Interviewer: The target is a bacterial MOSC domain-containing protein: MIRHIFIAPLKDAPAKSVEHVEALEEQGLEGDRYAEARNRKTPDCQVTFIELEEIAAFTAQTGLAMAPESPRRNIVTEGVRLNPLVGKRFRIGEALLEGLELCEPCGKFMRNTHREALKFFVHRGGLRARIVTGGQLRVGDKILAADE

The starting design is a 74-residue minibinder: SEEDEELFLNLEVIFAILEYKGKFKSEKDIKEFKKQVARLRGNEDGDESKLDAYKKIVRKLSKKYKVNFSQFLE

Here is the predicted structure of the unmutated complex.
Amino acid sequence: MIRHIFIAPLKDAPAKSVEHVEALEEQGLEGDRYAEARNRKTPDCQVTFIELEEIAAFTAQTGLAMAPESPRRNIVTEGVRLNPLVGKRFRIGEALLEGLELCEPCGKFMRNTHREALKFFVHRGGLRARIVTGGQLRVGDKILAADE
Amino acid sequence: SEEDEELFLNLEVIFAILEYKGKFKSEKDIKEFKKQVARLRGNEDGDESKLDAYKKIVRKLSKKYKVNFSQFLE
């Protein structure tokens, strides 16, 4: 399910936690930087996800704190494995999304949190996705596999 | 600087991805990657920013190994 939704209107703006947001078909989340045409250097990546469990596991293994907003992913999930969704479609409410690739840790993520995050978050950093069909996303919504 | 360190951390992640995907076919591939990183570290040229040199390396790696690294160009 969705535990947190974060949006940021600009690349370097603080992430804002919201209880719901409109997923805009083939664009991004309303009010998020990736929904603006000028920010589509990679038009395929419209929304990003990370598992809360991976954030918790990082702290458990390293003893280093990491807040849910610190990875700067849009959607923090609980109770769903994201890596198998690469190349697959999934639903959140009325929205239909497609997993594109793993969202790998970046240098900025590691500098803003901990350098130890590099080794831990390679292939554990979440999912980059596109919005096939728009709809509202809400904290508490389930993430359900869609057929083929 | 801190911004330069971000670029080198990005290259460490790219290395890990290529290794995980089995894209390095020989030690020569790994040595060539490390050579490109070393050249970037020693770049004190005022004509080309370290960021621009970094982006060129990422694009070349993406083309060579046929892996999408666009997330590292944001």
């Amino acid at each position: 399910m969705i535990r947190h939704i974060f949006i940021a209107p600009l690349k370097d703006a603080p992430a804002k936690s919201v209880e719901h947001v409109e997923a805009l078909e083939e664009q991004g989340l309303e009010g998020d930087r990736y929904a603006e045409a000028r920010n589509r250097k990679t038009p395929d990546c419209q929304v990003t996800f990370i598992e809360l469990e991976e954030i918790a596991a990082f702290t458990a293994q390293t003893g280093l704190a990491m807040a849910p907003e610190s990875p700067r992913r849009n959607i923090v999930t609980e109770g769903v494995r994201l890596n198998p969704l690469v190349g697959k479609r999934f639903r959140i409410g009325e929205a239909l999304l497609e997993g594109l690739e793993l969202c790998e840790p970046c240098g900025k993520f590691m500098r803003n949190t901990h350098r130890e995050a590099l080794k831990f978050f390679v292939h554990r950093g979440g999912l980059r996705a596109r919005i096939v069909t728009g709809g509202q996303l809400r904290v508490g919504d389930k993430i359900l596999a869609a057929d083929e | 600087s801190e911004e330069d360190e971000e670029l080198f951390l990005n290259l460490e992640v790219i290395f890990a991805i290529l290794e995980y995907k089995g894209k390095f076919k020989s030690e020569k591939d790994i040595k060539e990657f490390k050579k490109q990183v070393a050249r970037l570290r020693g770049n004190e040229d005022g004509d080309e920013s370290k960021l621009d040199a970094y982006k060129k390396i990422v694009r070349k790696l993406s083309k060579k190994y046929k892996v999408n690294f666009s997330q590292f160009l944001e």

Where do they meet?

Designer: The binder's first helix lies across target residues Glu104 to His123, where nonpolar Pro105, Met110 and Leu118 sit beside positively charged Lys108, Arg111 and Arg115. The binder's C-terminal loop reaches the target's Leu102, Glu104 and Arg128. All structures and outcomes here are computed predictions, not measurements.

Interviewer: What happens on changing the binder's glutamate 74 to threonine?

Designer: That is expected to hurt, so glutamate stays. This last residue of the loop forms a salt bridge with the target's Arg128, which neutral threonine cannot do. Threonine's placement is uncertain, so the lost charge pairing is only a plausible cause.

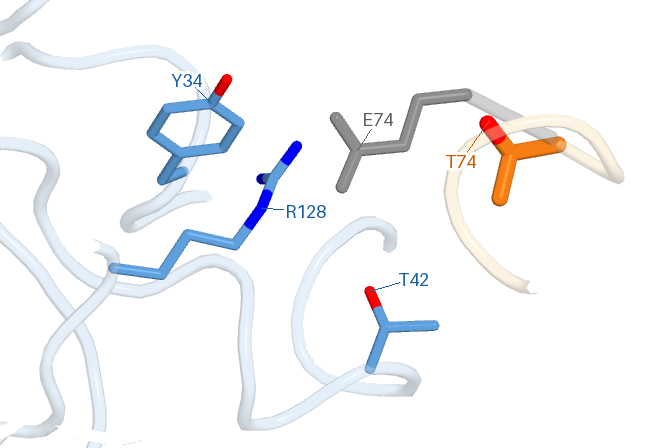
Glutamate 74 to threonine, with the old side chain gray, the new one orange, and target residues Tyr34, Thr42 and Arg128 blue. Only one of the repeated predictions is pictured each time, with dashes for its possible hydrogen bonds; only those that persist from model to model count as bonds in the text.

Interviewer: And glutamine 71 to asparagine, in the same loop?

Designer: Predicted binding is about the same, and glutamine remains. It hydrogen-bonds to the target backbone at Leu102 and Glu104, whereas the shorter asparagine rests against the target's Cys106. The binder shifts, trading contacts along its first helix, which may compensate.

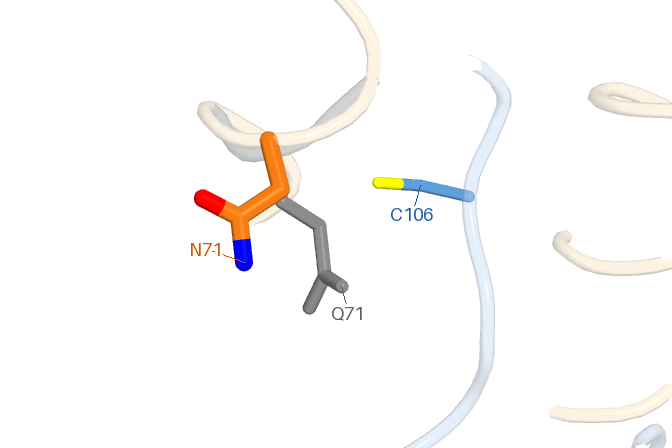
Glutamine 71 to asparagine near target Cys106, with the old binder overlaid on the new pose.

Interviewer: What about isoleucine 17 to asparagine, in the first helix?

Designer: No real change is expected, so isoleucine stays. Its contacts with the target's Glu104 and His123 give way to a hydrogen bond to Glu104, while the binder's Gln71 loses its bond to target Leu102. The exchange appears roughly even.

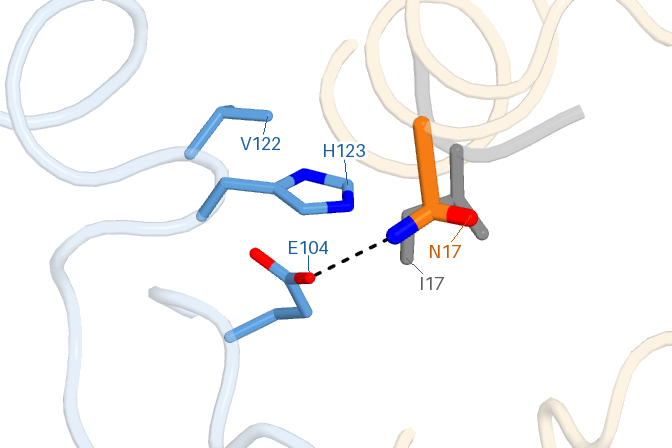
Isoleucine 17 to asparagine, with target Glu104, Val122 and His123.

Interviewer: How does glutamate 2 to leucine fare?

Designer: The mutant is predicted to bind about as well, and is set aside. Glutamate makes a salt bridge and a backbone hydrogen bond with target Arg111; leucine finds no lasting partner. The binder repositions, and new loop contacts with the target's Arg128 and Cys106 may offset the loss.

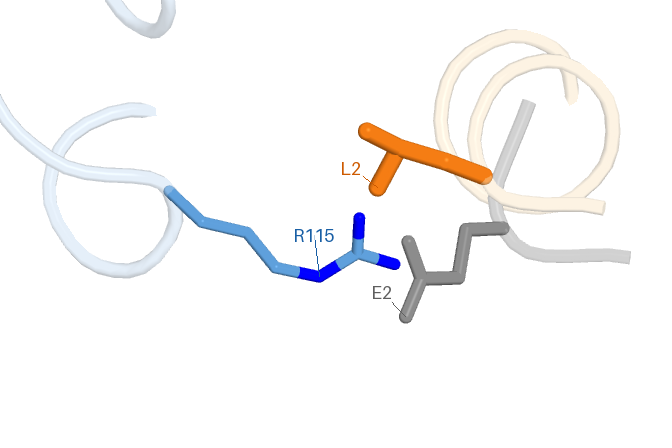
Glutamate 2 to leucine near target Arg115, with the old binder overlaid on the new pose.

Interviewer: And leucine 9 to alanine?

Designer: This mutant is predicted to bind far more tightly and becomes the best design so far. Leucine, in the first helix, touches the target's Gly107, Met110 and Arg115; alanine sits against Met110 and Leu118. Its small methyl group may let the helix settle better. The binder's Asn68 and Ser70 also gain hydrogen bonds to target Asp44, although the loop loses its bond to Leu102 and salt bridge to Arg128.

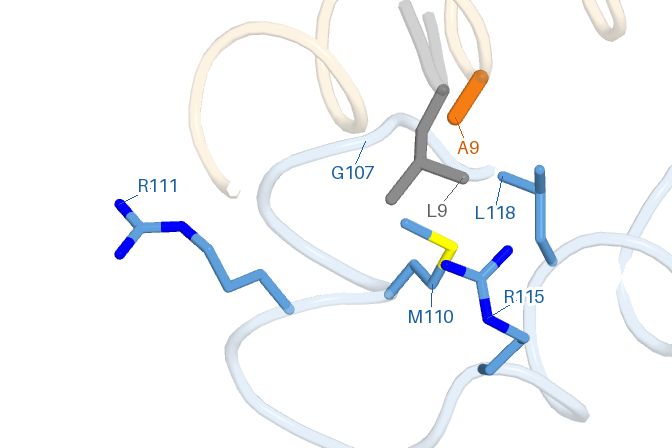
Leucine 9 to alanine, with target Gly107, Met110, Arg111, Arg115 and Leu118.

Interviewer: With Ala9 in place, what does glutamate 74 to valine do?

Designer: Weaker binding is predicted, so glutamate is retained. In this design it pairs with the target's Lys11, which valine only grazes. Losing the charge seems costly, even though binder Glu12 gains a salt bridge to target Arg115.

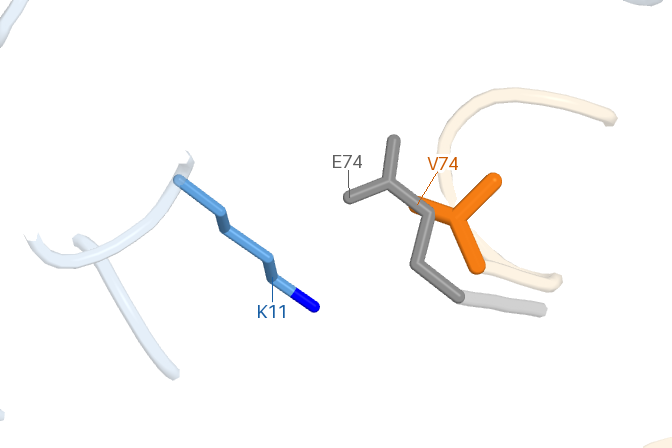
Glutamate 74 to valine, beside target Lys11.

Interviewer: What about arginine 41 to lysine?

Designer: It is expected to make little difference and is not kept. This position lies in the binder's second helix, where neither side chain holds a contact with the target.

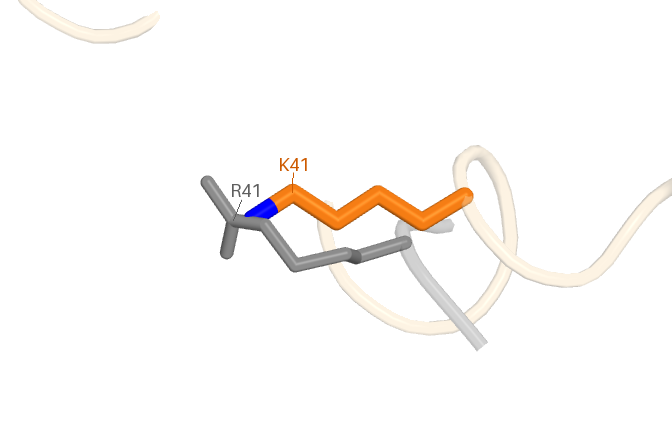
Arginine 41 to lysine, with no target residue near enough to draw.

Interviewer: And alanine 9 to methionine?

Designer: That is expected to hurt badly, so alanine stays. Methionine touches the target's Gly107 and Met110 but gives up Leu118. Some contacts return elsewhere, yet binder Glu2 loses its salt bridge to target Arg111, and binder Asn68 its bond to target Asp44. The longer side chain probably disturbs how the helix sits.

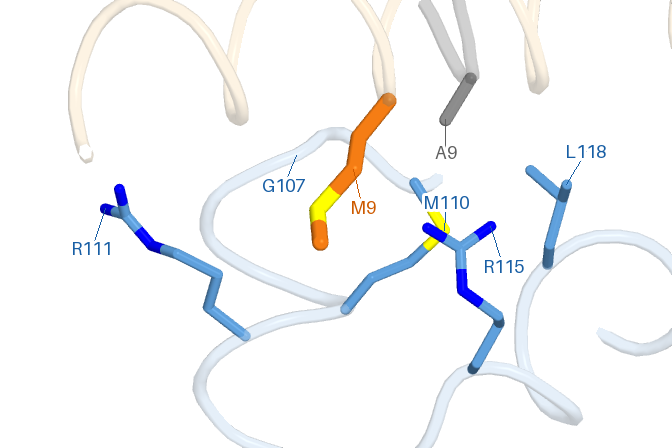
Alanine 9 to methionine, with target Gly107, Met110, Arg111, Arg115 and Leu118.

Interviewer: What comes of alanine 16 to leucine?

Designer: Tighter binding is predicted, and Leu16 joins Ala9 in the best design so far. From the first helix, alanine scarcely reaches the target's Val122 and His123. Leucine lies against Val122, plausibly burying more nonpolar surface. The binder's loop also recovers its bond to target Leu102 and its salt bridge to Arg128.

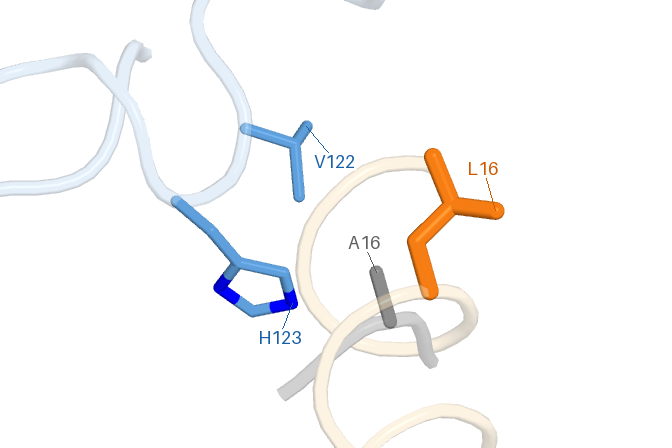
Alanine 16 to leucine, with target Val122 and His123.

Interviewer: How about glutamate 74 to aspartate?

Designer: The mutant is predicted to bind more weakly and is dropped. Aspartate keeps a backbone hydrogen bond with the target's Lys11, but its salt bridge goes to Lys41 instead of Arg128. Binder Gln71 also loses hold of target Leu102 and Arg128. This suggests that glutamate's reach matters along with its charge.

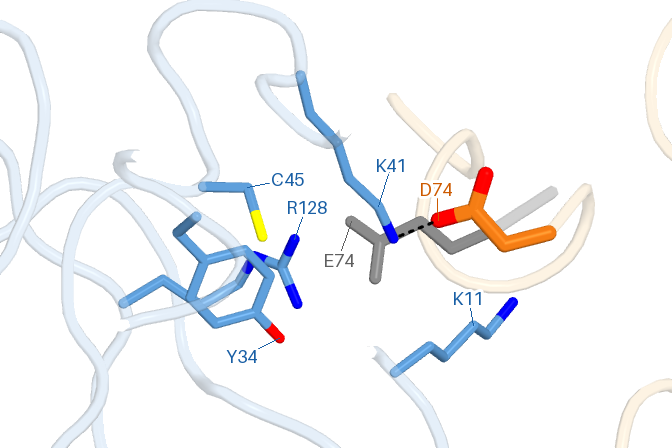
Glutamate 74 to aspartate, with target Lys11, Tyr34, Lys41, Cys45 and Arg128.

Interviewer: And tyrosine 20 to leucine?

Designer: This mutation is expected to help and is carried forward. Both side chains, farther along the first helix, lean on the target's His123, so the contacts don't explain the gain.

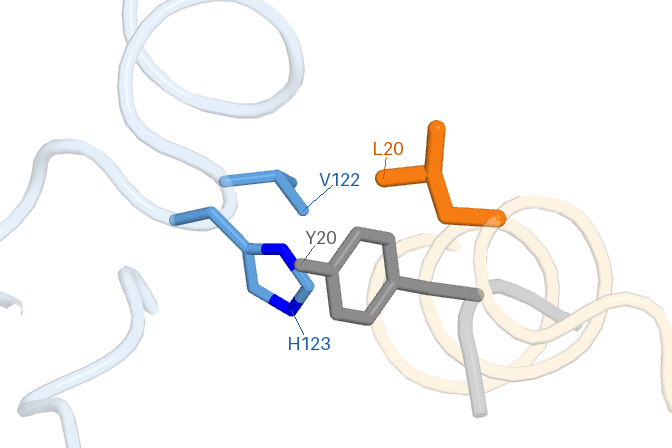
Tyrosine 20 to leucine, with target Val122 and His123.

Interviewer: From there, what does leucine 20 to arginine do?

Designer: Predicted binding holds about level, so leucine remains. Arginine swaps the contact with target His123 for one with Val122, including a hydrogen bond to its backbone. The position apparently accepts more than nonpolar side chains.

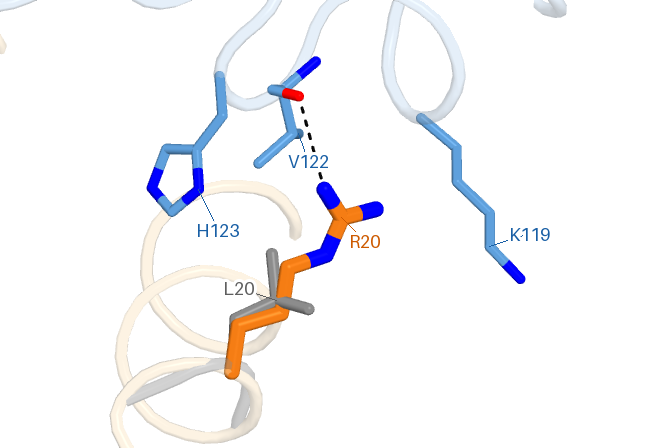
Leucine 20 to arginine, with target Lys119, Val122 and His123.

Interviewer: What about glutamate 6 to tyrosine?

Designer: Much weaker binding is predicted, and glutamate stays. Early in the first helix, it nestles against the target's Gly107, Lys108 and Arg111, forming a salt bridge with the arginine. Tyrosine loses that bridge and the Lys108 contact, and binder Glu2 no longer rests against Arg111. A bulky neutral ring seems poorly suited to this positive patch.

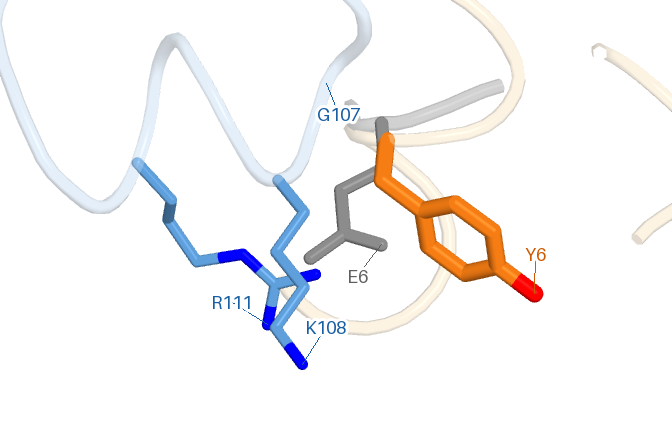
Glutamate 6 to tyrosine, with target Gly107, Lys108 and Arg111.

Interviewer: And alanine 9 to asparagine?

Designer: It is expected to hurt greatly and is not adopted. Asparagine hydrogen-bonds to the target's Arg115 and still touches Leu118, but loses Met110. The new bond may not repay the cost of fitting a larger, polar group against a nonpolar surface.

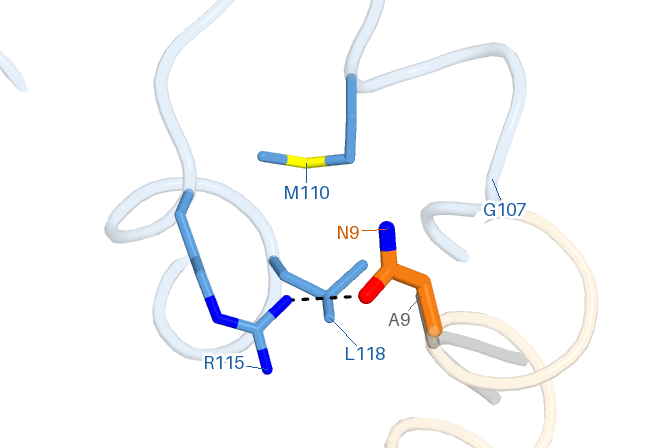
Alanine 9 to asparagine, with target Gly107, Met110, Arg115 and Leu118.

Interviewer: How does alanine 9 to tryptophan fare?

Designer: This mutant is predicted to bind far more weakly, so alanine remains. Tryptophan keeps the target's Met110 and Leu118 and adds Cys106, Gly107 and Arg115. However, binder Glu2 and Glu6 lose close packing with target Arg111 and Lys108, respectively. The ring probably crowds the helix, so touching more residues need not mean fitting better.

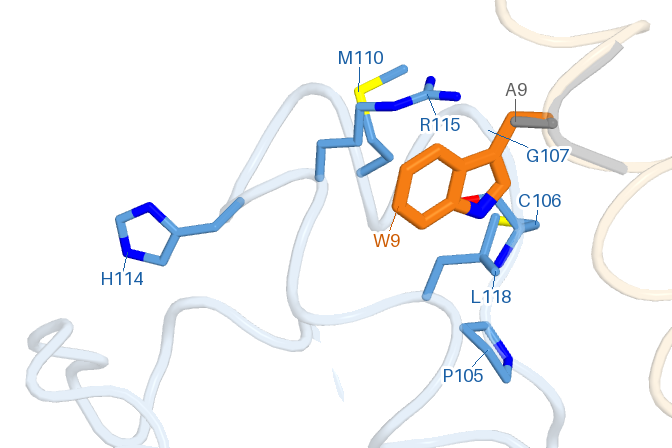
Alanine 9 to tryptophan, with target Pro105, Cys106, Gly107, Met110, His114, Arg115 and Leu118.

Interviewer: And isoleucine 57 to leucine?

Designer: Predicted binding is essentially unchanged, and isoleucine is kept. Neither residue, in the binder's third helix, engages the target consistently.

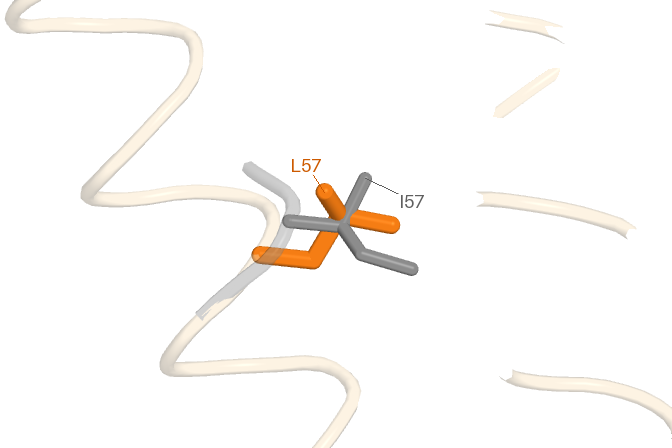
Isoleucine 57 to leucine, with no target residue near enough to draw.

Interviewer: Which design comes out best overall?

Designer: The one combining leucine 9 to alanine, alanine 16 to leucine and tyrosine 20 to leucine: SEEDEELFANLEVIFLILELKGKFKSEKDIKEFKKQVARLRGNEDGDESKLDAYKKIVRKLSKKYKVNFSQFLE

It is predicted to bind far more tightly than the starting design, and its interface is modelled with confidence.

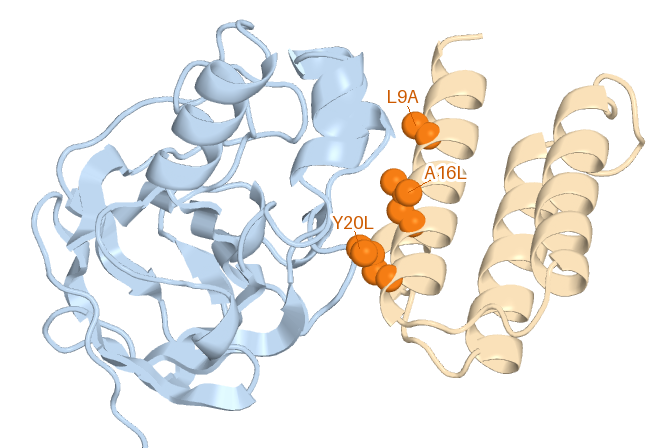
The final complex, with the target pale blue, the binder pale orange, and the changed side chains Ala9, Leu16 and Leu20 as orange spheres.

Interviewer: So what does this target want from a binder?

Designer: The predictions favor a closely fitting helix supported by the terminal loop. Binder position 9 does best with small, nonpolar alanine against target Met110 and Leu118. Position 16 has room for leucine against target Val122. At position 20, leucine is favored over tyrosine, and arginine does about as well as leucine.

Around these, the predictions favor glutamate at binder positions 6 and 74, facing target Arg111 and Arg128. Binder Glu2, Ile17 and Gln71 also make contacts, though each tolerates the replacement tried. The binder's Asn10 bonds to the target's Gly107 backbone, Glu12 pairs with target Arg115, and binder Val13 and Phe72 add packing, but no mutant tests their importance.

The changes to avoid, according to the predictions, are enlarging position 9, putting a neutral aromatic ring at position 6, and shortening or neutralizing the glutamate at position 74.